# Designing a minibinder against Immunity protein 63 domain-containing protein

The target is Immunity protein 63 domain-containing protein.

Target sequence, possibly a single domain: MKHILQKDELIKRIDTCLQMTSLPRNIYEPYIARPFQTSGFFDELSPYIQIDSNGYILIQYERGIQMLHKRTKVADEVIYWILEDTIFLTTYIDMMRKYQVDNIQTHLPNDPSIHQQIVDRVNESFRAIGGLYEQWHHEGKRASIETPAKK

Starting binder sequence: GIMSQIRLFKNAYRAAKELQREGFDPERVFRRAAEVAKEVEHVEDPLELARLVRELLRELVER

Computed backbone of the complex, before any changes:
Amino acid sequence: MKHILQKDELIKRIDTCLQMTSLPRNIYEPYIARPFQTSGFFDELSPYIQIDSNGYILIQYERGIQMLHKRTKVADEVIYWILEDTIFLTTYIDMMRKYQVDNIQTHLPNDPSIHQQIVDRVNESFRAIGGLYEQWHHEGKRASIETPAKK
Amino acid sequence: GIMSQIRLFKNAYRAAKELQREGFDPERVFRRAAEVAKEVEHVEDPLELARLVRELLRELVER
């Protein structure tokens, strides 16, 4: 029987991992606790986690449409799922803010060099974390969590 | 807008990870995101956007 971690322990583990990266804390810090909010707000940029005696429920909505509703008893899957989403989003926002300061543009150019920079920074972040989450990142584990393997 | 770009990049990144399970190089897939932007720019339904981005990217990297 797997132990069900409470939100404060999950948040602590996620924060510890993110602190190992070079990502700017002032960008990701609001996204560490927000998925565990118990009331009111679905943020289209953030996953949502419910915790009960049977484990964890991973939920995501976009424009009122439920994109994901998945149960797991595995705390590492929850942590990884949040890490992967948070690292990607933080990378995007950090690049967007730097680009906007240096240019009149209000968004990143949609071209291969920008896409490669995003990939490189995400990979670097998971390499800095290391261990299981780096391994899962390399394996593409996020897809297995969200879209079960084909029969 | 900025939210549309985030949704495009997020969907393209997710598609790259899904296609990795099929043996494609996820970095190569994600670099093709710009090529699908025009074809999906009017898609409002998030399920349809996710599906279409994945299918268009698969077509590009299979050839």
């Amino acid at each position: 029987m797997k132990h069900i971690l409470q939100k404060d322990e999950l948040i602590k583990r996620i924060d510890t991992c993110l602190q190992m990266t070079s990502l700017p804390r002032n960008i990701y810090e609001p996204y560490i606790a927000r998925p565990f909010q118990t009331s009111g707000f679905f943020d289209e940029l953030s996953p949502y986690i419910q915790i009960d005696s049977n484990g964890y429920i991973l939920i995501q909505y976009e424009r009122g449409i439920q994109m994901l509703h998945k149960r797991t008893k595995v705390a590492d899957e929850v942590i990884y799922w949040i890490l992967e989403d948070t690292i990607f989003l933080t990378t995007y926002i950090d690049m967007m803010r730097k680009y906007q300061v240096d240019n009149i543009q209000t968004h990143l150019p949609n071209d291969p060099s920008i896409h490669q920079q995003i990939v490189d920074r995400v990979n670097e972040s998971f390499r800095a974390i290391g261990g299981l989450y780096e391994q899962w990142h390399h394996e593409g584990k996020r897809a297995s969590i969200e879209t079960p393997a084909k029969k | 807008g900025i939210m549309s770009q985030i949704r495009l990049f997020k969907n393209a990144y997710r598609a790259a990870k899904e296609l990795q399970r099929e043996g494609f190089d996820p970095e190569r897939v994600f670099r093709r995101a710009a090529e699908v932007a025009k074809e999906v720019e009017h898609v409002e339904d998030p399920l349809e956007l996710a599906r279409l981005v994945r299918e268009l990217l698969r077509e590009l990297v299979e050839r």

All structures and binding outcomes here are computed predictions, and experiments might show something different.

## Trial 1: K10R and F30Q

Carrying K10R and F30Q, the binder is predicted to bind far more weakly than the starting design. Beforehand, K10 in binder helix 1 forms a salt bridge with target E62, while F30 in helix 2 rests against target F88, H115, I118 and V119. The variant cannot be placed reliably on the target. Putting a polar amide against that largely hydrophobic patch is a plausible cause, but the trial does not separate the changes. Neither is kept.

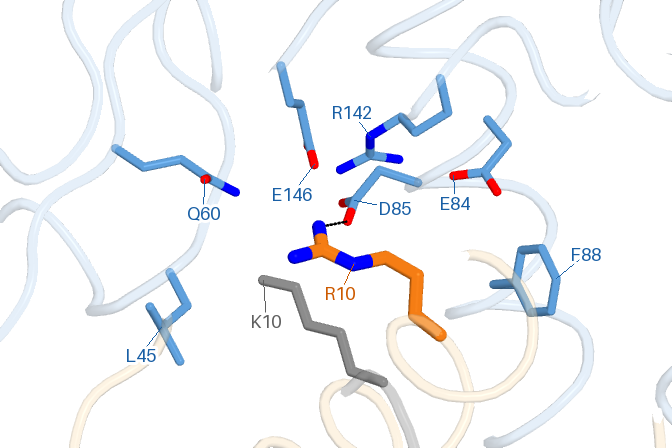
K10R, with the old side chain gray, the new one orange, and target residues including E84, D85 and F88 blue. Throughout, dashed lines are the polar contacts of just the one model drawn; the discussion ignores those that don't recur across predictions.

## Trial 2: K10R and A16S

With K10R and A16S, predicted binding improves over the starting design. Binder R10 keeps the salt bridge to target E62 and adds a hydrogen bond to the backbone of target E44. Position 16, also in helix 1, makes no lasting contact as alanine or serine. Elsewhere, binder Q5 loses contact with target L108, and binder R14 with target E146. Arginine's reach and extra hydrogen-bond donors may help, although the credit belongs to the pair. Both changes are carried forward.

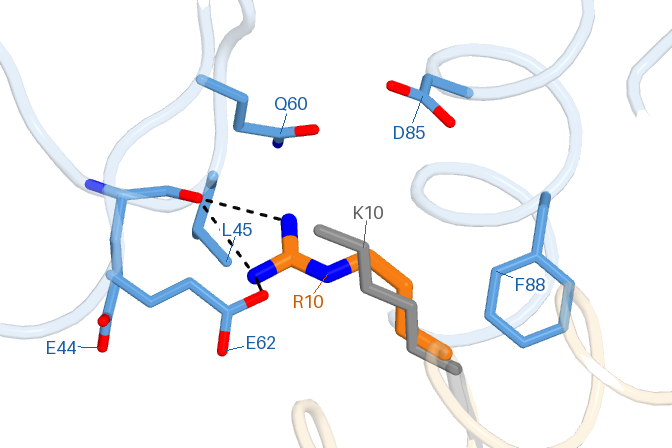
K10R beside target E44, L45, E62 and F88.

## Trial 3: P46K

Introduced into this binder, P46K is a large setback for predicted binding. In the best design so far, P46 of helix 3 nestles against target E62, I65 and M67; with lysine, no dependable binding arrangement emerges. The site seems to prefer a compact nonpolar ring to a long charged chain, and proline may also shape the binder's backbone. P46 stays.

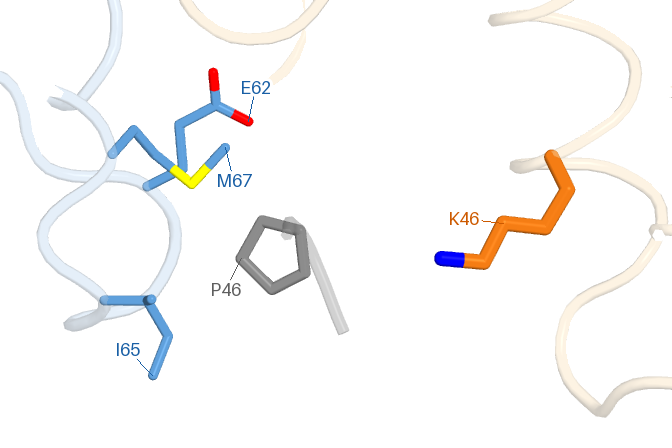
P46K, with the variant overlaid on the earlier pose, near target E62, I65 and M67.

## Trial 4: K17F

Carrying K17F, the binder is expected to bind more strongly than the best design so far. K17 in helix 1 forms a salt bridge with target E84 and a hydrogen bond to the backbone of target H137. Phenylalanine instead lies against target E84, G140 and R142, while binder Q5 loses its hydrogen bonds to target Y92 and L108. Covering this surface with a ring may be worth more than polar bonds that compete with water. K17F is kept.

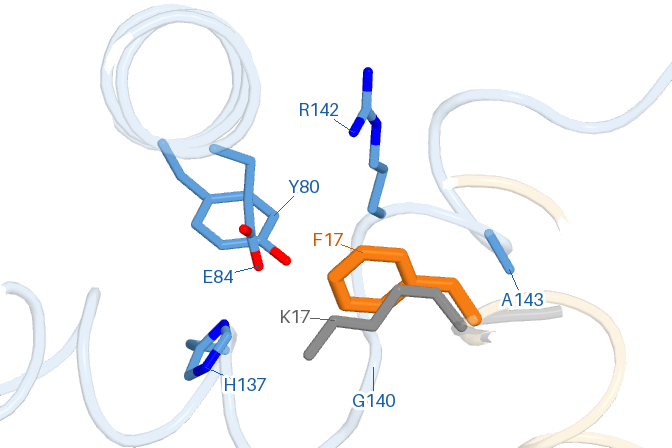
K17F among target E84, H137, G140 and R142.

## Trial 5: F17Y

With F17Y, modelled binding deteriorates relative to the best design so far. Tyrosine retains the ring contacts with target E84, G140 and R142 and adds hydrogen bonds to target E84 and H137. These bonds may fail to repay the cost of stripping water from the hydroxyl, so extra contacts need not be a gain. F17 stays.

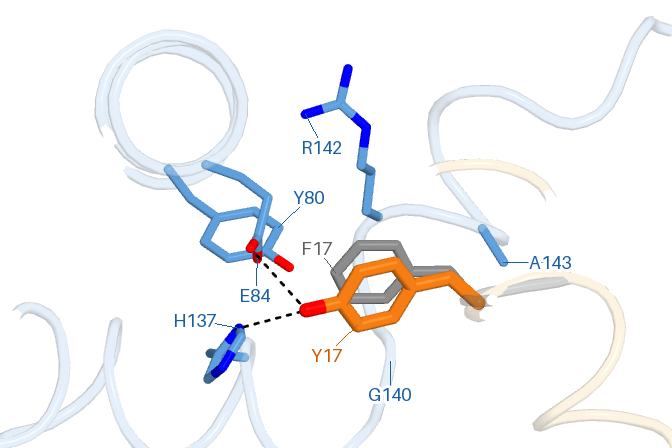
F17Y near target Y80, E84, H137 and R142.

## Trial 6: R31K

In this binder, R31K is a roughly neutral change for predicted binding. Either side chain at this helix 2 position touches target Q116 and hydrogen-bonds to it, suggesting that these long, positive residues do the same job. The best design so far retains R31.

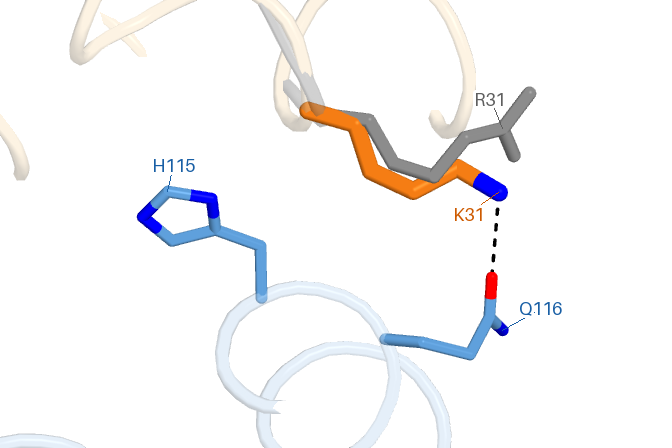
R31K beside target H115 and Q116.

## Trial 7: R10L

Carrying R10L, the binder is predicted to bind far more weakly than the best design so far. Leucine can reproduce neither arginine's salt bridge with target E62 nor its hydrogen bond to the backbone of target E44, and the variant's placement becomes uncertain. A nonpolar residue appears ill suited to this acidic site. R10 stays.

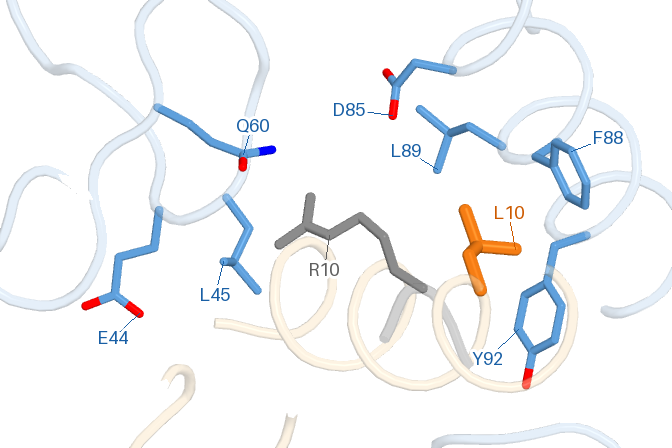
R10L with target E44, L45, D85 and F88.

## Trial 8: I6E and E18D

With I6E and E18D, both in helix 1, computed binding falls far below that of the best design so far. Binder I6 sits against target L45, Y92 and M96, whereas binder E18 only grazes target A143. The variant has no trustworthy pose. Forcing a charge into the hydrophobic patch is the likelier problem, though neither change is tested alone. Both are discarded.

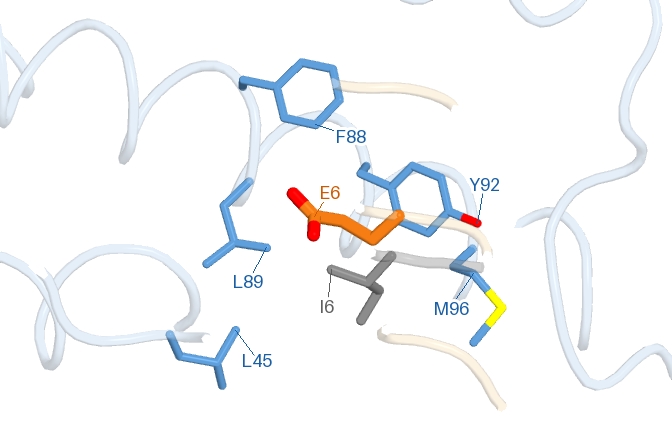
I6E among target L45, L89, Y92 and M96.

## Trial 9: R10S

Introduced into the best design so far, R10S is a severe setback for modelled binding. Arginine's links to target E62 and the E44 backbone give way to a complex that cannot be predicted with confidence. Since lysine and arginine are accommodated but leucine and serine are not, binder position 10 probably needs length and positive charge. R10 is retained.

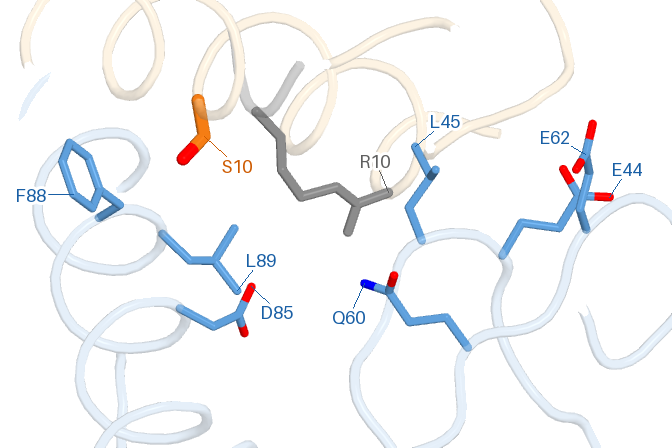
R10S near target E44, Q60, E62 and D85.

## Trial 10: F30H

Carrying F30H, the binder is expected to bind much more weakly than the best design so far. Binder F30 contacts target F88, H115, I118 and V119, and the histidine variant finds no reliable placement. In this pose, a smaller, more polar ring may cover the patch inadequately. F30 stays.

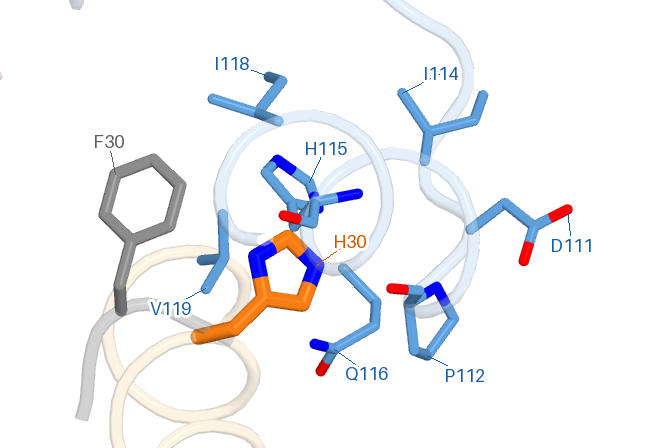
F30H, with the variant overlaid on the earlier pose, near target H115, I118 and V119.

## Trial 11: F9Q and R21N

With F9Q and R21N in helix 1, predicted binding deteriorates sharply versus the best design so far. Binder F9 lies against target Y92 and H115; glutamine keeps the Y92 contact and hydrogen-bonds to target N110 and the P109 backbone. At binder position 21, contact with target A143, including a backbone hydrogen bond, gives way to a bond to the backbone of target H138.

The pose shifts, and binder I6 loses target M96. Losing the aromatic ring may be costly, but its effect cannot be separated from that of R21N. Neither change is kept.

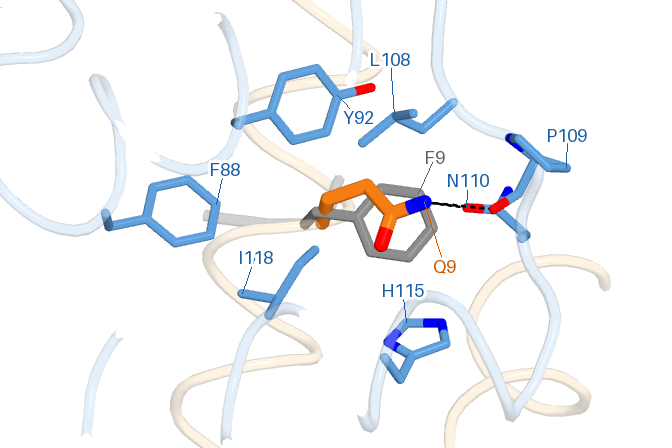
F9Q beside target Y92, P109, N110 and H115.

## Trial 12: E44W

Introduced into a binder loop, E44W is a large setback for computed binding. The backbone hydrogen bond to target R63 persists, and tryptophan adds contact with that arginine. Farther away, binder Q5 regains bonds to target Y92 and L108, while binder I2 and I6 lose target D102 and M96, respectively. These mixed effects do not clearly explain so large a drop. The binder keeps E44.

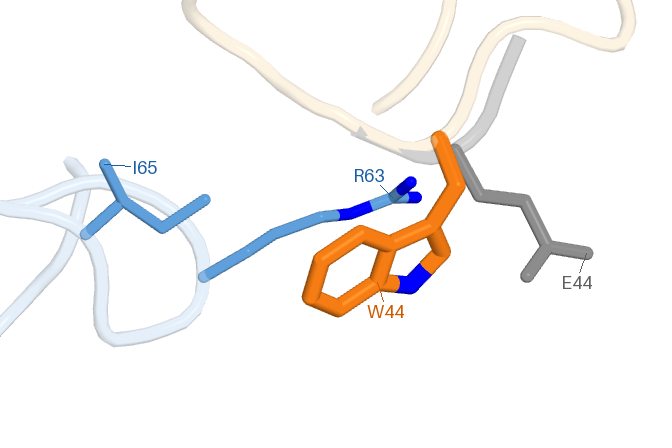
Binder change E44W beside target R63 and I65.

## Trial 13: Q20I

Carrying Q20I, the binder is predicted to bind more strongly than the best design so far. Q20 in helix 1 hydrogen-bonds to the backbone of target H138, whereas isoleucine merely brushes target V119.

The pose shifts, however. Binder I6 gains target L89, and binder F9 gains target L108 and N110. In exchange, binder I2, I6 and R10 lose their respective contacts with target D102, M96 and the E44 backbone. The benefit probably comes from this reseating more than from isoleucine's own contact. Q20I is carried forward.

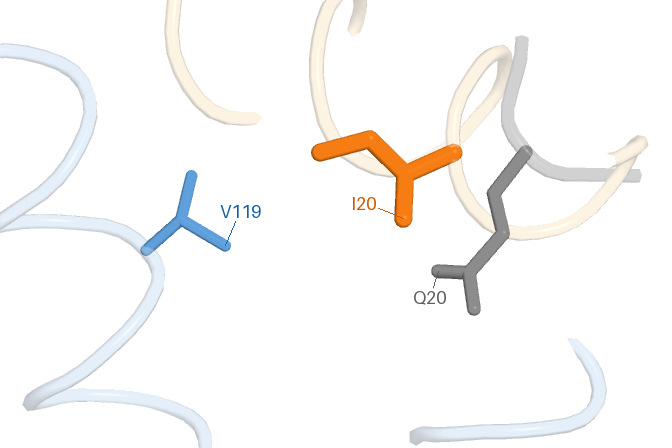
Q20I near target V119, with the old binder overlaid on the new pose.

## Trial 14: F9Y

With F9Y, modelled binding holds about steady against the best design so far. Both rings contact target Y92, H115 and I118. Tyrosine trades close packing against target L108 and N110 for hydrogen bonds to the backbone of L108, P109 and N110. This suggests that the ring matters most here and the hydroxyl roughly pays for itself. F9 stays.

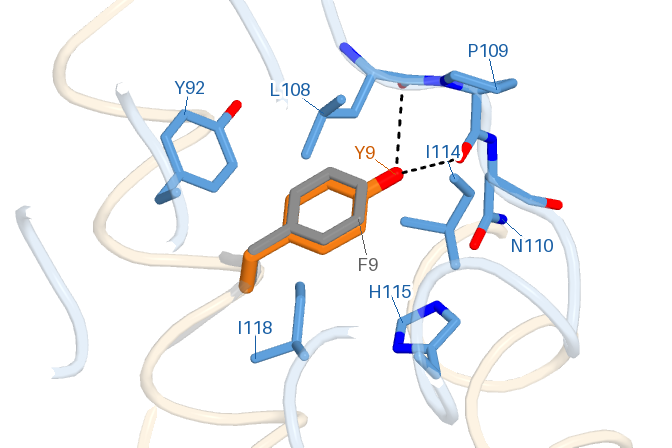
F9Y among target Y92, L108, P109, N110 and H115.

## Trial 15: A37E

Introduced into helix 2, A37E is a major setback for predicted binding. Alanine lightly touches target N110 and H115; glutamate presses against the former and hydrogen-bonds to the latter. Other contacts rearrange, with binder F9 exchanging target L108 for F88 and I114, and binder I6 losing target L89. The larger, charged residue may crowd the interface or be costly to dehydrate. A37 stays.

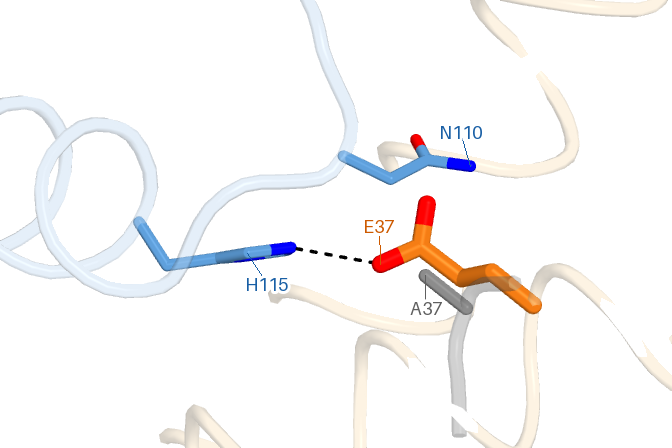
A37E beside target N110 and H115.

## Trial 16: I6L and F30H

Carrying I6L and F30H, the binder is expected to bind about as well as the best design so far. Leucine keeps contact with target L89 and Y92 and exchanges L45 for F88. Histidine touches target P112, H115, Q116 and V119, just as phenylalanine does, while binder F17 loses target H138.

Unlike in trial 10, binder position 30 now faces target P112 and Q116 instead of F88 and I118, a setting that may tolerate polarity better. Compensation by I6L is also possible. Neither change is kept.

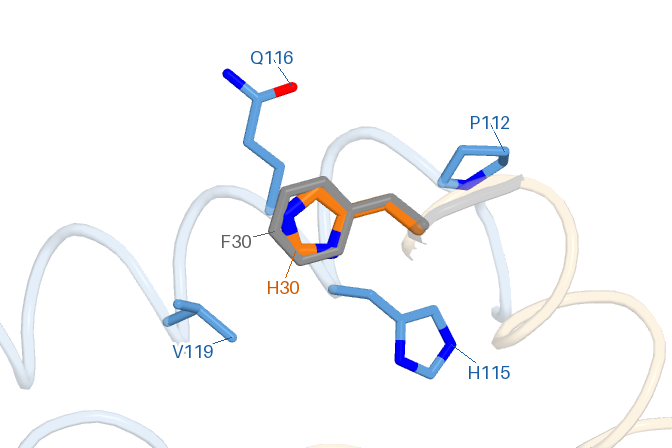
F30H among target P112, H115, Q116 and V119.

## The final design

The best design overall comes from trial 13 and carries K10R, A16S, K17F and Q20I. It is predicted to bind far better than the starting design, with a confidently modelled interface.

Final sequence: GIMSQIRLFRNAYRASFELIREGFDPERVFRRAAEVAKEVEHVEDPLELARLVRELLRELVER

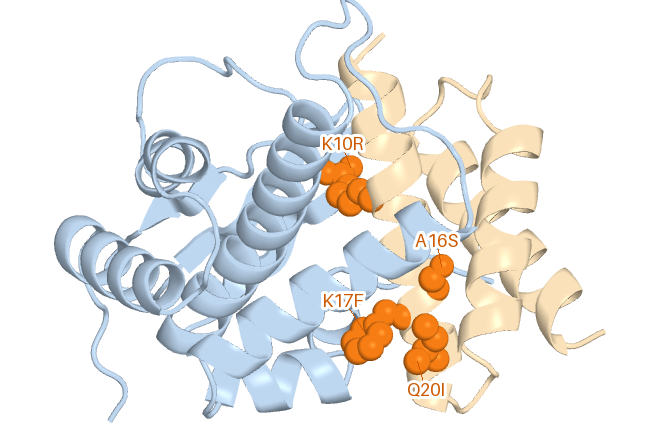
The final complex, with the target pale blue, the binder pale orange and side chains that differ from the start as orange spheres.

## What this target wants from a binder

The predictions favor a hydrophobic face on binder helix 1. Position 6 suits an aliphatic residue against target L89 and Y92, and position 9 an aromatic ring against target Y92, H115 and I118. Position 17 favors phenylalanine over lysine or tyrosine, and ends up against target V119, N123, H137 and H138. Isoleucine is preferred to glutamine at 20, apparently for its effect on the pose.

Beside this face, binder position 10 favors a long, positive side chain reaching target E62. Binder R7 and R14 also form salt bridges, and binder Y13 covers target F88, I118, V119 and V122, though these three binder positions are untested. On the other helices, the predictions favor phenylalanine at 30, a small residue at 37, and proline at 46 against target I65 and M67.

They argue against removing the charge at binder position 10, or introducing glutamate at 37, tryptophan at 44 or lysine at 46. Paired changes also cast doubt on a charge at 6 and on glutamine at 9 or 30, while tolerance of histidine at 30 depends on context. Added hydrogen bonds alone are a poor guide to better predicted binding.